# Shaping a nanobody against a response regulator

A helical leucine, set among other nonpolar side chains, marked the site studied here on a response regulator from Gammaproteobacteria. The binder was a nanobody of 115 residues. All structures and outcomes were computed predictions, and none was tested experimentally.

The target sequence, possibly a single domain of the protein: MPVHPTRQQLLLVDDEEDANEELAELLEGEGFCCFTAPSVKEALKQLTLHPDIALVITDLRMPEESGISLIKRLREHT

The starting nanobody: EVQLVESGGGLVQAGESLRLSCAASGSIYGIIFMGWYRQPPGKQREGVAAISTDGETDYAESVKGRFAISKANAKNTVYLQMNSLRPEDTAVYYCKVIKIIGAYWGQGTQVTVSS

The predicted pose of the binder on its target:
Amino acid sequence: MPVHPTRQQLLLVDDEEDANEELAELLEGEGFCCFTAPSVKEALKQLTLHPDIALVITDLRMPEESGISLIKRLREHT
Amino acid sequence: EVQLVESGGGLVQAGESLRLSCAASGSIYGIIFMGWYRQPPGKQREGVAAISTDGETDYAESVKGRFAISKANAKNTVYLQMNSLRPEDTAVYYCKVIKIIGAYWGQGTQVTVSS
Repeated sequence: MPVHPTRQQLLLVDDEEDANEELAELLEGEGFCCFTAPSVKEALKQLTLHPDIALVITDLRMPEESGISLIKRLREHT
Repeated sequence: EVQLVESGGGLVQAGESLRLSCAASGSIYGIIFMGWYRQPPGKQREGVAAISTDGETDYAESVKGRFAISKANAKNTVYLQMNSLRPEDTAVYYCKVIKIIGAYWGQGTQVTVSS
């Protein structure tokens, strides 16, 4: 069972480890539960292991917007 | 919004095969991962297989070598080929897609495997 069953689970995929950790810290401060992966292969493993992951964020991005805009988009799915 | 329709479930004997299909429609642009999950009777939902847009795959250990996930990009459809089925594969099977923002589940299809 997840430790935080009411928090949305996010998967962050970025081969830049520091950027991934910074984004995870930001999003966890906003009430999300974050998993990280440095590659698509590891991302697929996380998705198989964690069925409740609701959203994936990648550096292939997607939003051309600030972190504030990203948080607003994520909250559309709560 | 993405709508997902699973099909291909049913009752089979142990050792037989089934192929599940999941057709995605609606706002399908931006799908980056697709996968199959299952919920056995009285148990938690568990991952079965997942595939990326580039065709990379991952499988749960319990199904490696027996199940194969694939996709047909032109039809926005993902498949799960299930070979050498066992009674412990009995579950409701769900399709899931993940867009950059948001995940979507299908309604589920029952697969029952008798000994």

Numbering ran sequentially along each chain and followed no antibody scheme. That leucine, target L44, initially lay against binder F33, S52 and D58, while CDR3 reached target L47, the stretch from P51 to V56, and H77. Each step made one substitution in the running best, and only improvements were carried forward.

## 1. F to H at position 33

Binder F33, in CDR1, rested on target L44, L47 and V56. In terms of predicted binding, histidine was a step backward from the running best. The variant could not be placed reliably, but a smaller, polar ring probably suited this nonpolar patch poorly.

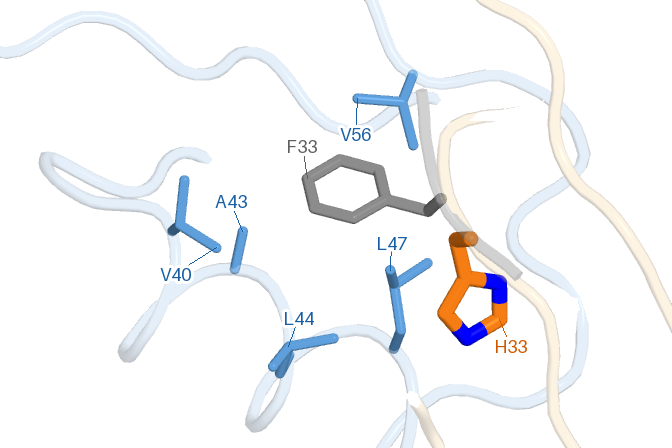
F to H at position 33, with the old side chain gray, the new one orange, and target V40, A43, L44, L47 and V56 blue. Each close-up shows one of several predicted models, with close polar atoms joined by dashes; the discussion ignores those that don't recur across predictions.

## 2. G to V at position 102

Binder G102, in CDR3, grazed target A54, L55 and H77. Valine was predicted to be unfavorable. No dependable pose emerged, though a side chain branched at its β-carbon may have restricted the loop's backbone.

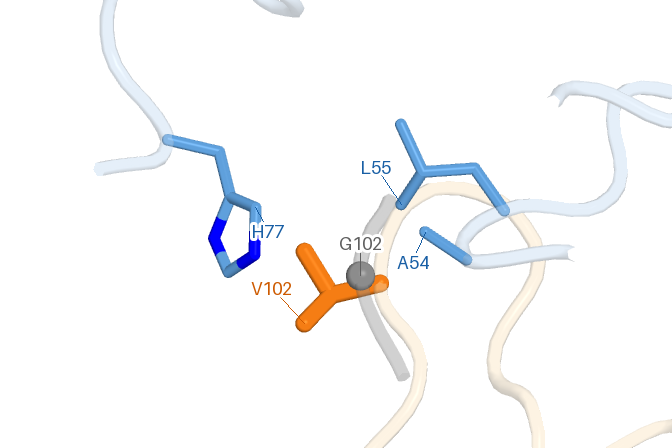
G to V at position 102, beside target A54, L55 and H77.

## 3. G to I at position 102

Isoleucine replaced the same binder glycine at the fringe of target A54, L55 and H77. The computed binding call was a loss. The pose was again uncertain, and the β-branching shared with valine offered a plausible common cause.

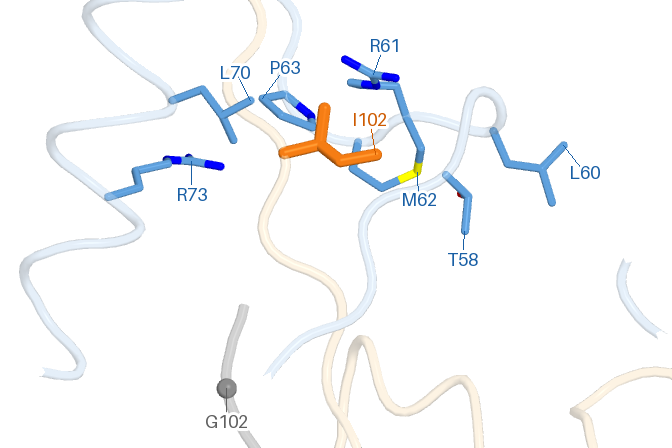
G to I at position 102, overlaid on the earlier design's pose, with target residues including T58, L60, L70 and R73.

## 4. S to D at position 52

Binder S52, in CDR2, sat against target L44. The predicted verdict on the aspartate variant was detrimental. Its contacts could not be assigned with confidence, but pressing a carboxylate against leucine would likely cost hydration without supplying a polar partner.

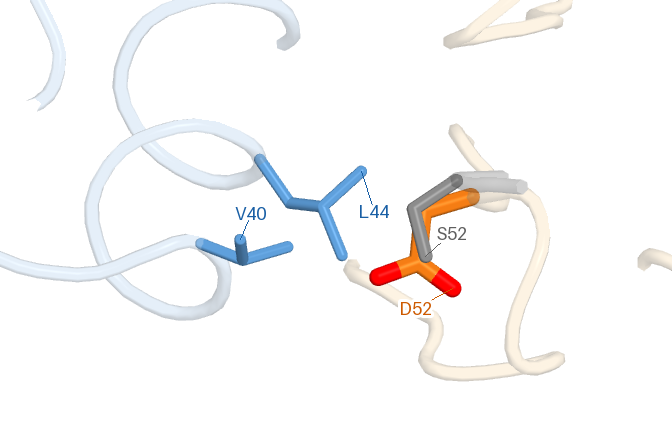
S to D at position 52, near target V40 and L44.

## 5. E to R at position 56

Binder E56, in CDR2, brushed target V40, K41 and L44. The arginine variant was predicted to be a weaker binder than the running best. It found no convincing pose. The positive charge may have been repelled by target K41 while remaining ill suited to the nonpolar neighbours.

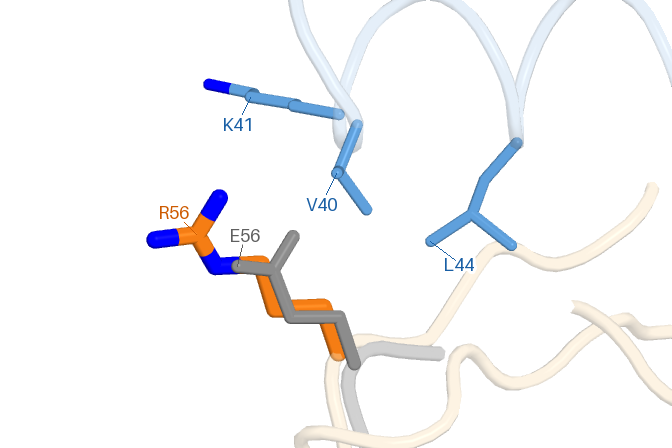
E to R at position 56, with target V40, K41 and L44.

## 6. I to V at position 32

Binder I32, in CDR1, leaned on target V56. The valine variant was expected to associate about as readily as the running best, so isoleucine stayed. The shorter side chain kept no consistent contact with the target, suggesting that the original contact contributed little.

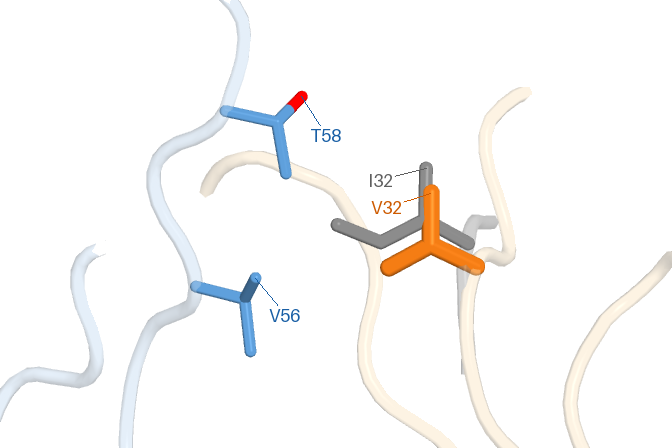
I to V at position 32, near target V56 and T58.

## 7. K to Q at position 96

Binder K96, in CDR3, formed hydrogen bonds to the backbone of target P51 and I53. For modelled binding, glutamine was a setback relative to the running best. No trustworthy pose resulted. Shorter and uncharged, glutamine probably could not replace the lysine ammonium group at the carbonyls of this target loop.

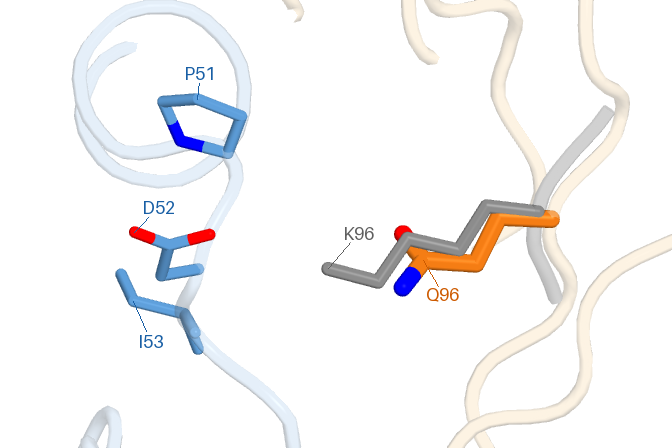
K to Q at position 96, beside target P51, D52 and I53.

## 8. I to V at position 101

Binder I101, in CDR3, lay against target L55 and H77. Valine had essentially no predicted effect and was not adopted. It held the contact with H77 but gave up L55, which therefore seemed a dispensable partner for this side chain.

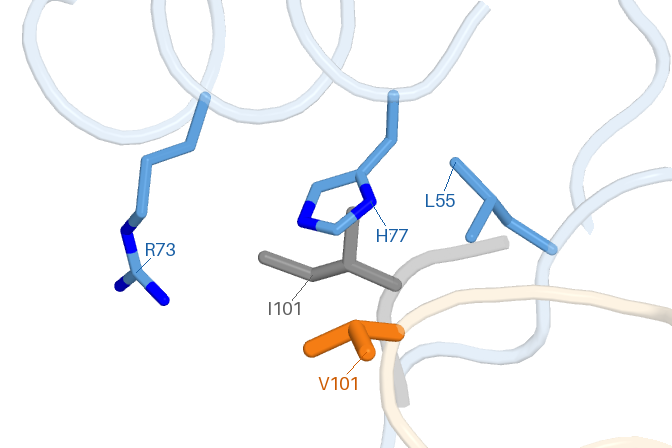
I to V at position 101, with target L55, R73 and H77.

## 9. E to L at position 56

Leucine replaced binder E56, the CDR2 glutamate that skimmed target V40, K41 and L44. The computed binding call was a gain, and this variant became the running best. Binder L56 settled against target V40, which binder F33 now also reached. A nonpolar side chain apparently extended the hydrophobic interface where neither glutamate nor arginine served as well.

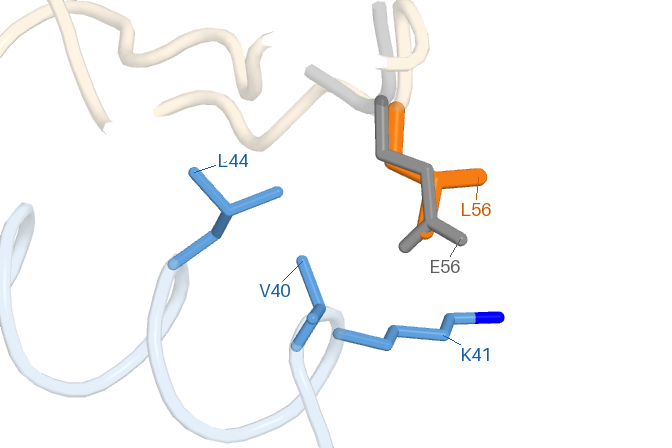
E to L at position 56, with target V40, K41 and L44.

## 10. I to N at position 100

Binder I100, in CDR3, made only glancing contact with target V56. The asparagine variant was predicted to be beneficial and was carried forward. N100 merely brushed target L55 and V56, so the contacts did not explain the gain. A polar residue may simply have suited a position that was little buried by the target.

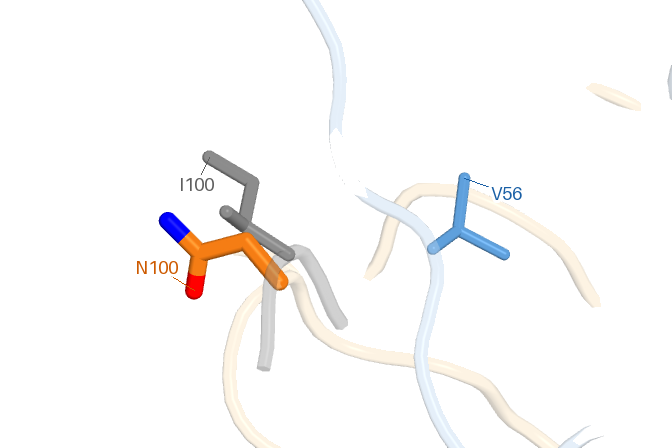
I to N at position 100, near target V56.

## 11. F to L at position 33

Binder F33 now spanned target V40, L44, L47 and V56. The leucine variant was predicted to be a far weaker binder than the running best. L33 retained target L44 and L47 but lost V40 and V56. Hydrophobicity alone seemed insufficient, since bridging the patch probably required the breadth of the phenyl ring.

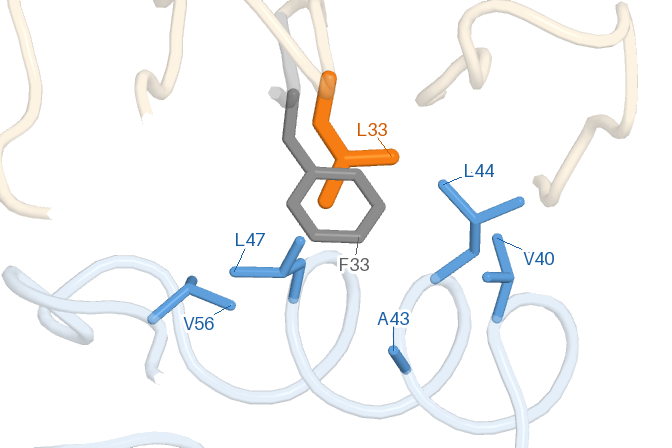
F to L at position 33, among target V40, A43, L44, L47 and V56.

## 12. F to V at position 33

Valine replaced the same CDR1 phenylalanine over target V40, L44, L47 and V56. This variant was expected to associate less readily than the running best. Like leucine, it reached only target L44 and L47, again pointing to a need for a large nonpolar ring. The contacts did not reveal why leucine had been the more costly.

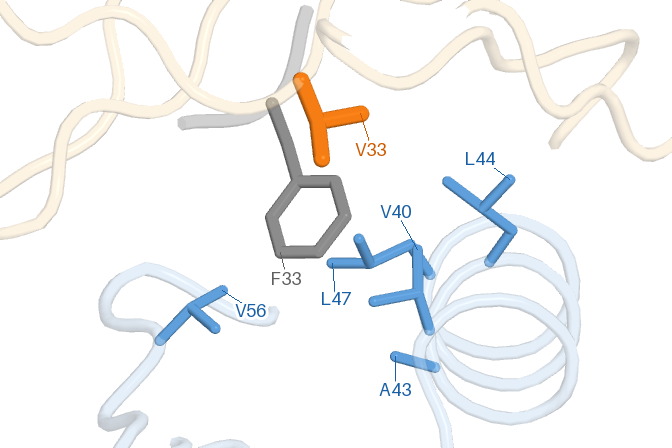
F to V at position 33, among target V40, A43, L44, L47 and V56.

## 13. T to A at position 53

Binder T53, in CDR2, had no lasting contact with the target. In terms of predicted binding, alanine was neither a gain nor a loss, and threonine remained. The alanine was equally uninvolved, consistent with a position outside the interface.

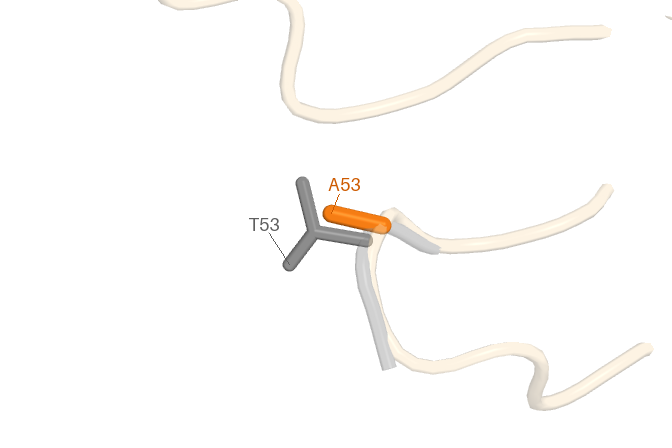
T to A at position 53, with no target residue close enough to be drawn.

## 14. T to S at position 57

Binder T57, in CDR2, lightly touched target L44. Serine had no appreciable computed effect and was not retained. It made the same marginal contact, so the threonine methyl group probably added little.

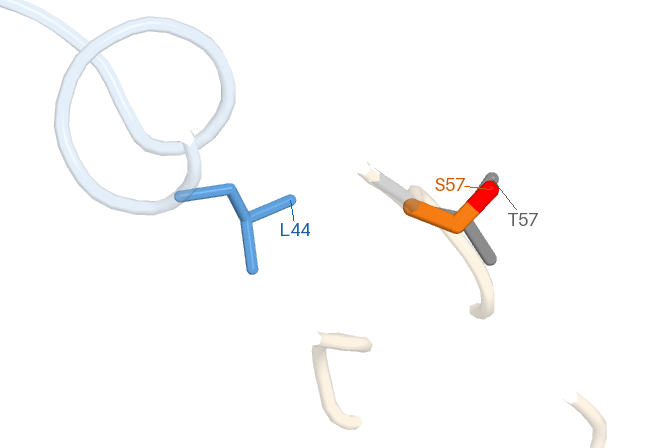
T to S at position 57, near target L44.

## 15. G to L at position 102

In the running best, binder G102 of CDR3 only just reached target A54 and L55. The predicted binding call for leucine was a gain, and the substitution was kept. L102 rested on target H77. Binder I101 gained both packing and a main-chain hydrogen bond with target V56, and framework Y37 closed against target L47, while binder I32 lost its contact with V56.

Leucine branches farther from the backbone than valine or isoleucine, which may have let it reach H77 without straining the loop. Those residues had been tried before positions 56 and 100 changed, however, so the comparison did not isolate shape.

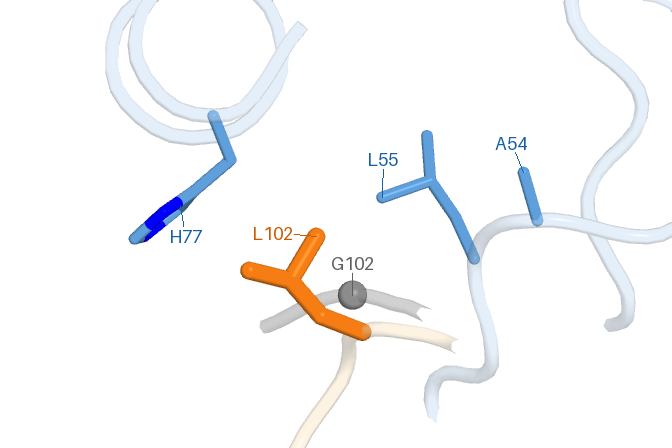
G to L at position 102, beside target A54, L55 and H77.

## 16. A to F at position 103

Binder A103, in CDR3, nestled against target A54, and their backbones shared a hydrogen bond. The predicted verdict on phenylalanine was strongly detrimental. F103 still touched A54, but the hydrogen bond disappeared. Binder Y37 also lost its packing against target L47, as did binder I101 against target V56, where binder I32 returned. The bulky ring probably pushed the backbones apart and shifted CDR3.

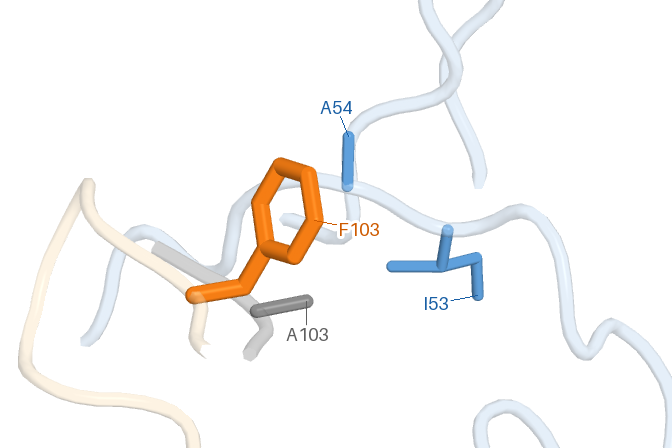
A to F at position 103, beside target I53 and A54.

## The resulting design

The overall best design came from step 15 and combined E to L at position 56, I to N at position 100 and G to L at position 102. It was predicted to bind far better than the starting nanobody, although its interface was modelled with only moderate confidence. An initial salt bridge between binder R45 and target D52 was no longer present.

Its sequence: EVQLVESGGGLVQAGESLRLSCAASGSIYGIIFMGWYRQPPGKQREGVAAISTDGLTDYAESVKGRFAISKANAKNTVYLQMNSLRPEDTAVYYCKVIKNILAYWGQGTQVTVSS

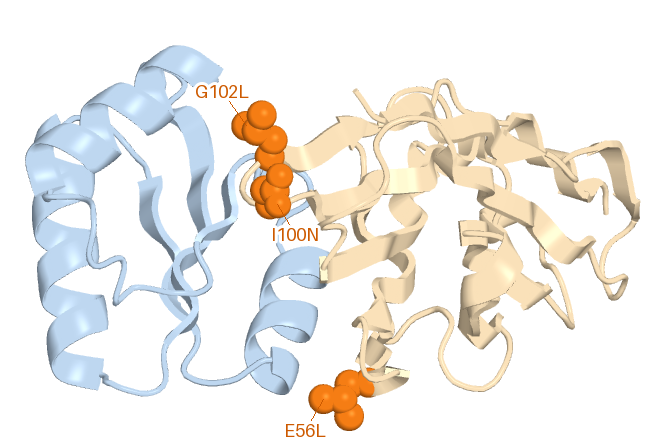
The whole final complex, with the target pale blue, the binder pale orange and the side chains that differ from the start as orange spheres.

## What the target wanted from a binder

The predictions favored broad nonpolar coverage of target V40, L44, L47 and V56. On the binder, this meant phenylalanine at position 33 and leucine at position 56, with a small, uncharged serine at position 52. Binder Y37, D58 and I98 also belonged to the interface, the first two supplying hydrogen bonds, but they were never varied.

In CDR3, the predictions favored close pairing with the target backbone through lysine at position 96 and the main chain at positions 101 and 103. Position 103 did better with a small side chain, position 102 with leucine against target H77, and position 100 with polar asparagine. Modest trimming at binder positions 32, 53, 57 and 101 made little difference when tried.

The changes to avoid, according to the predictions, were a smaller or more polar residue at binder position 33, a negative charge at 52, a charged residue at 56, glutamine in place of lysine at 96, probably β-branching at 102, and aromatic bulk at 103.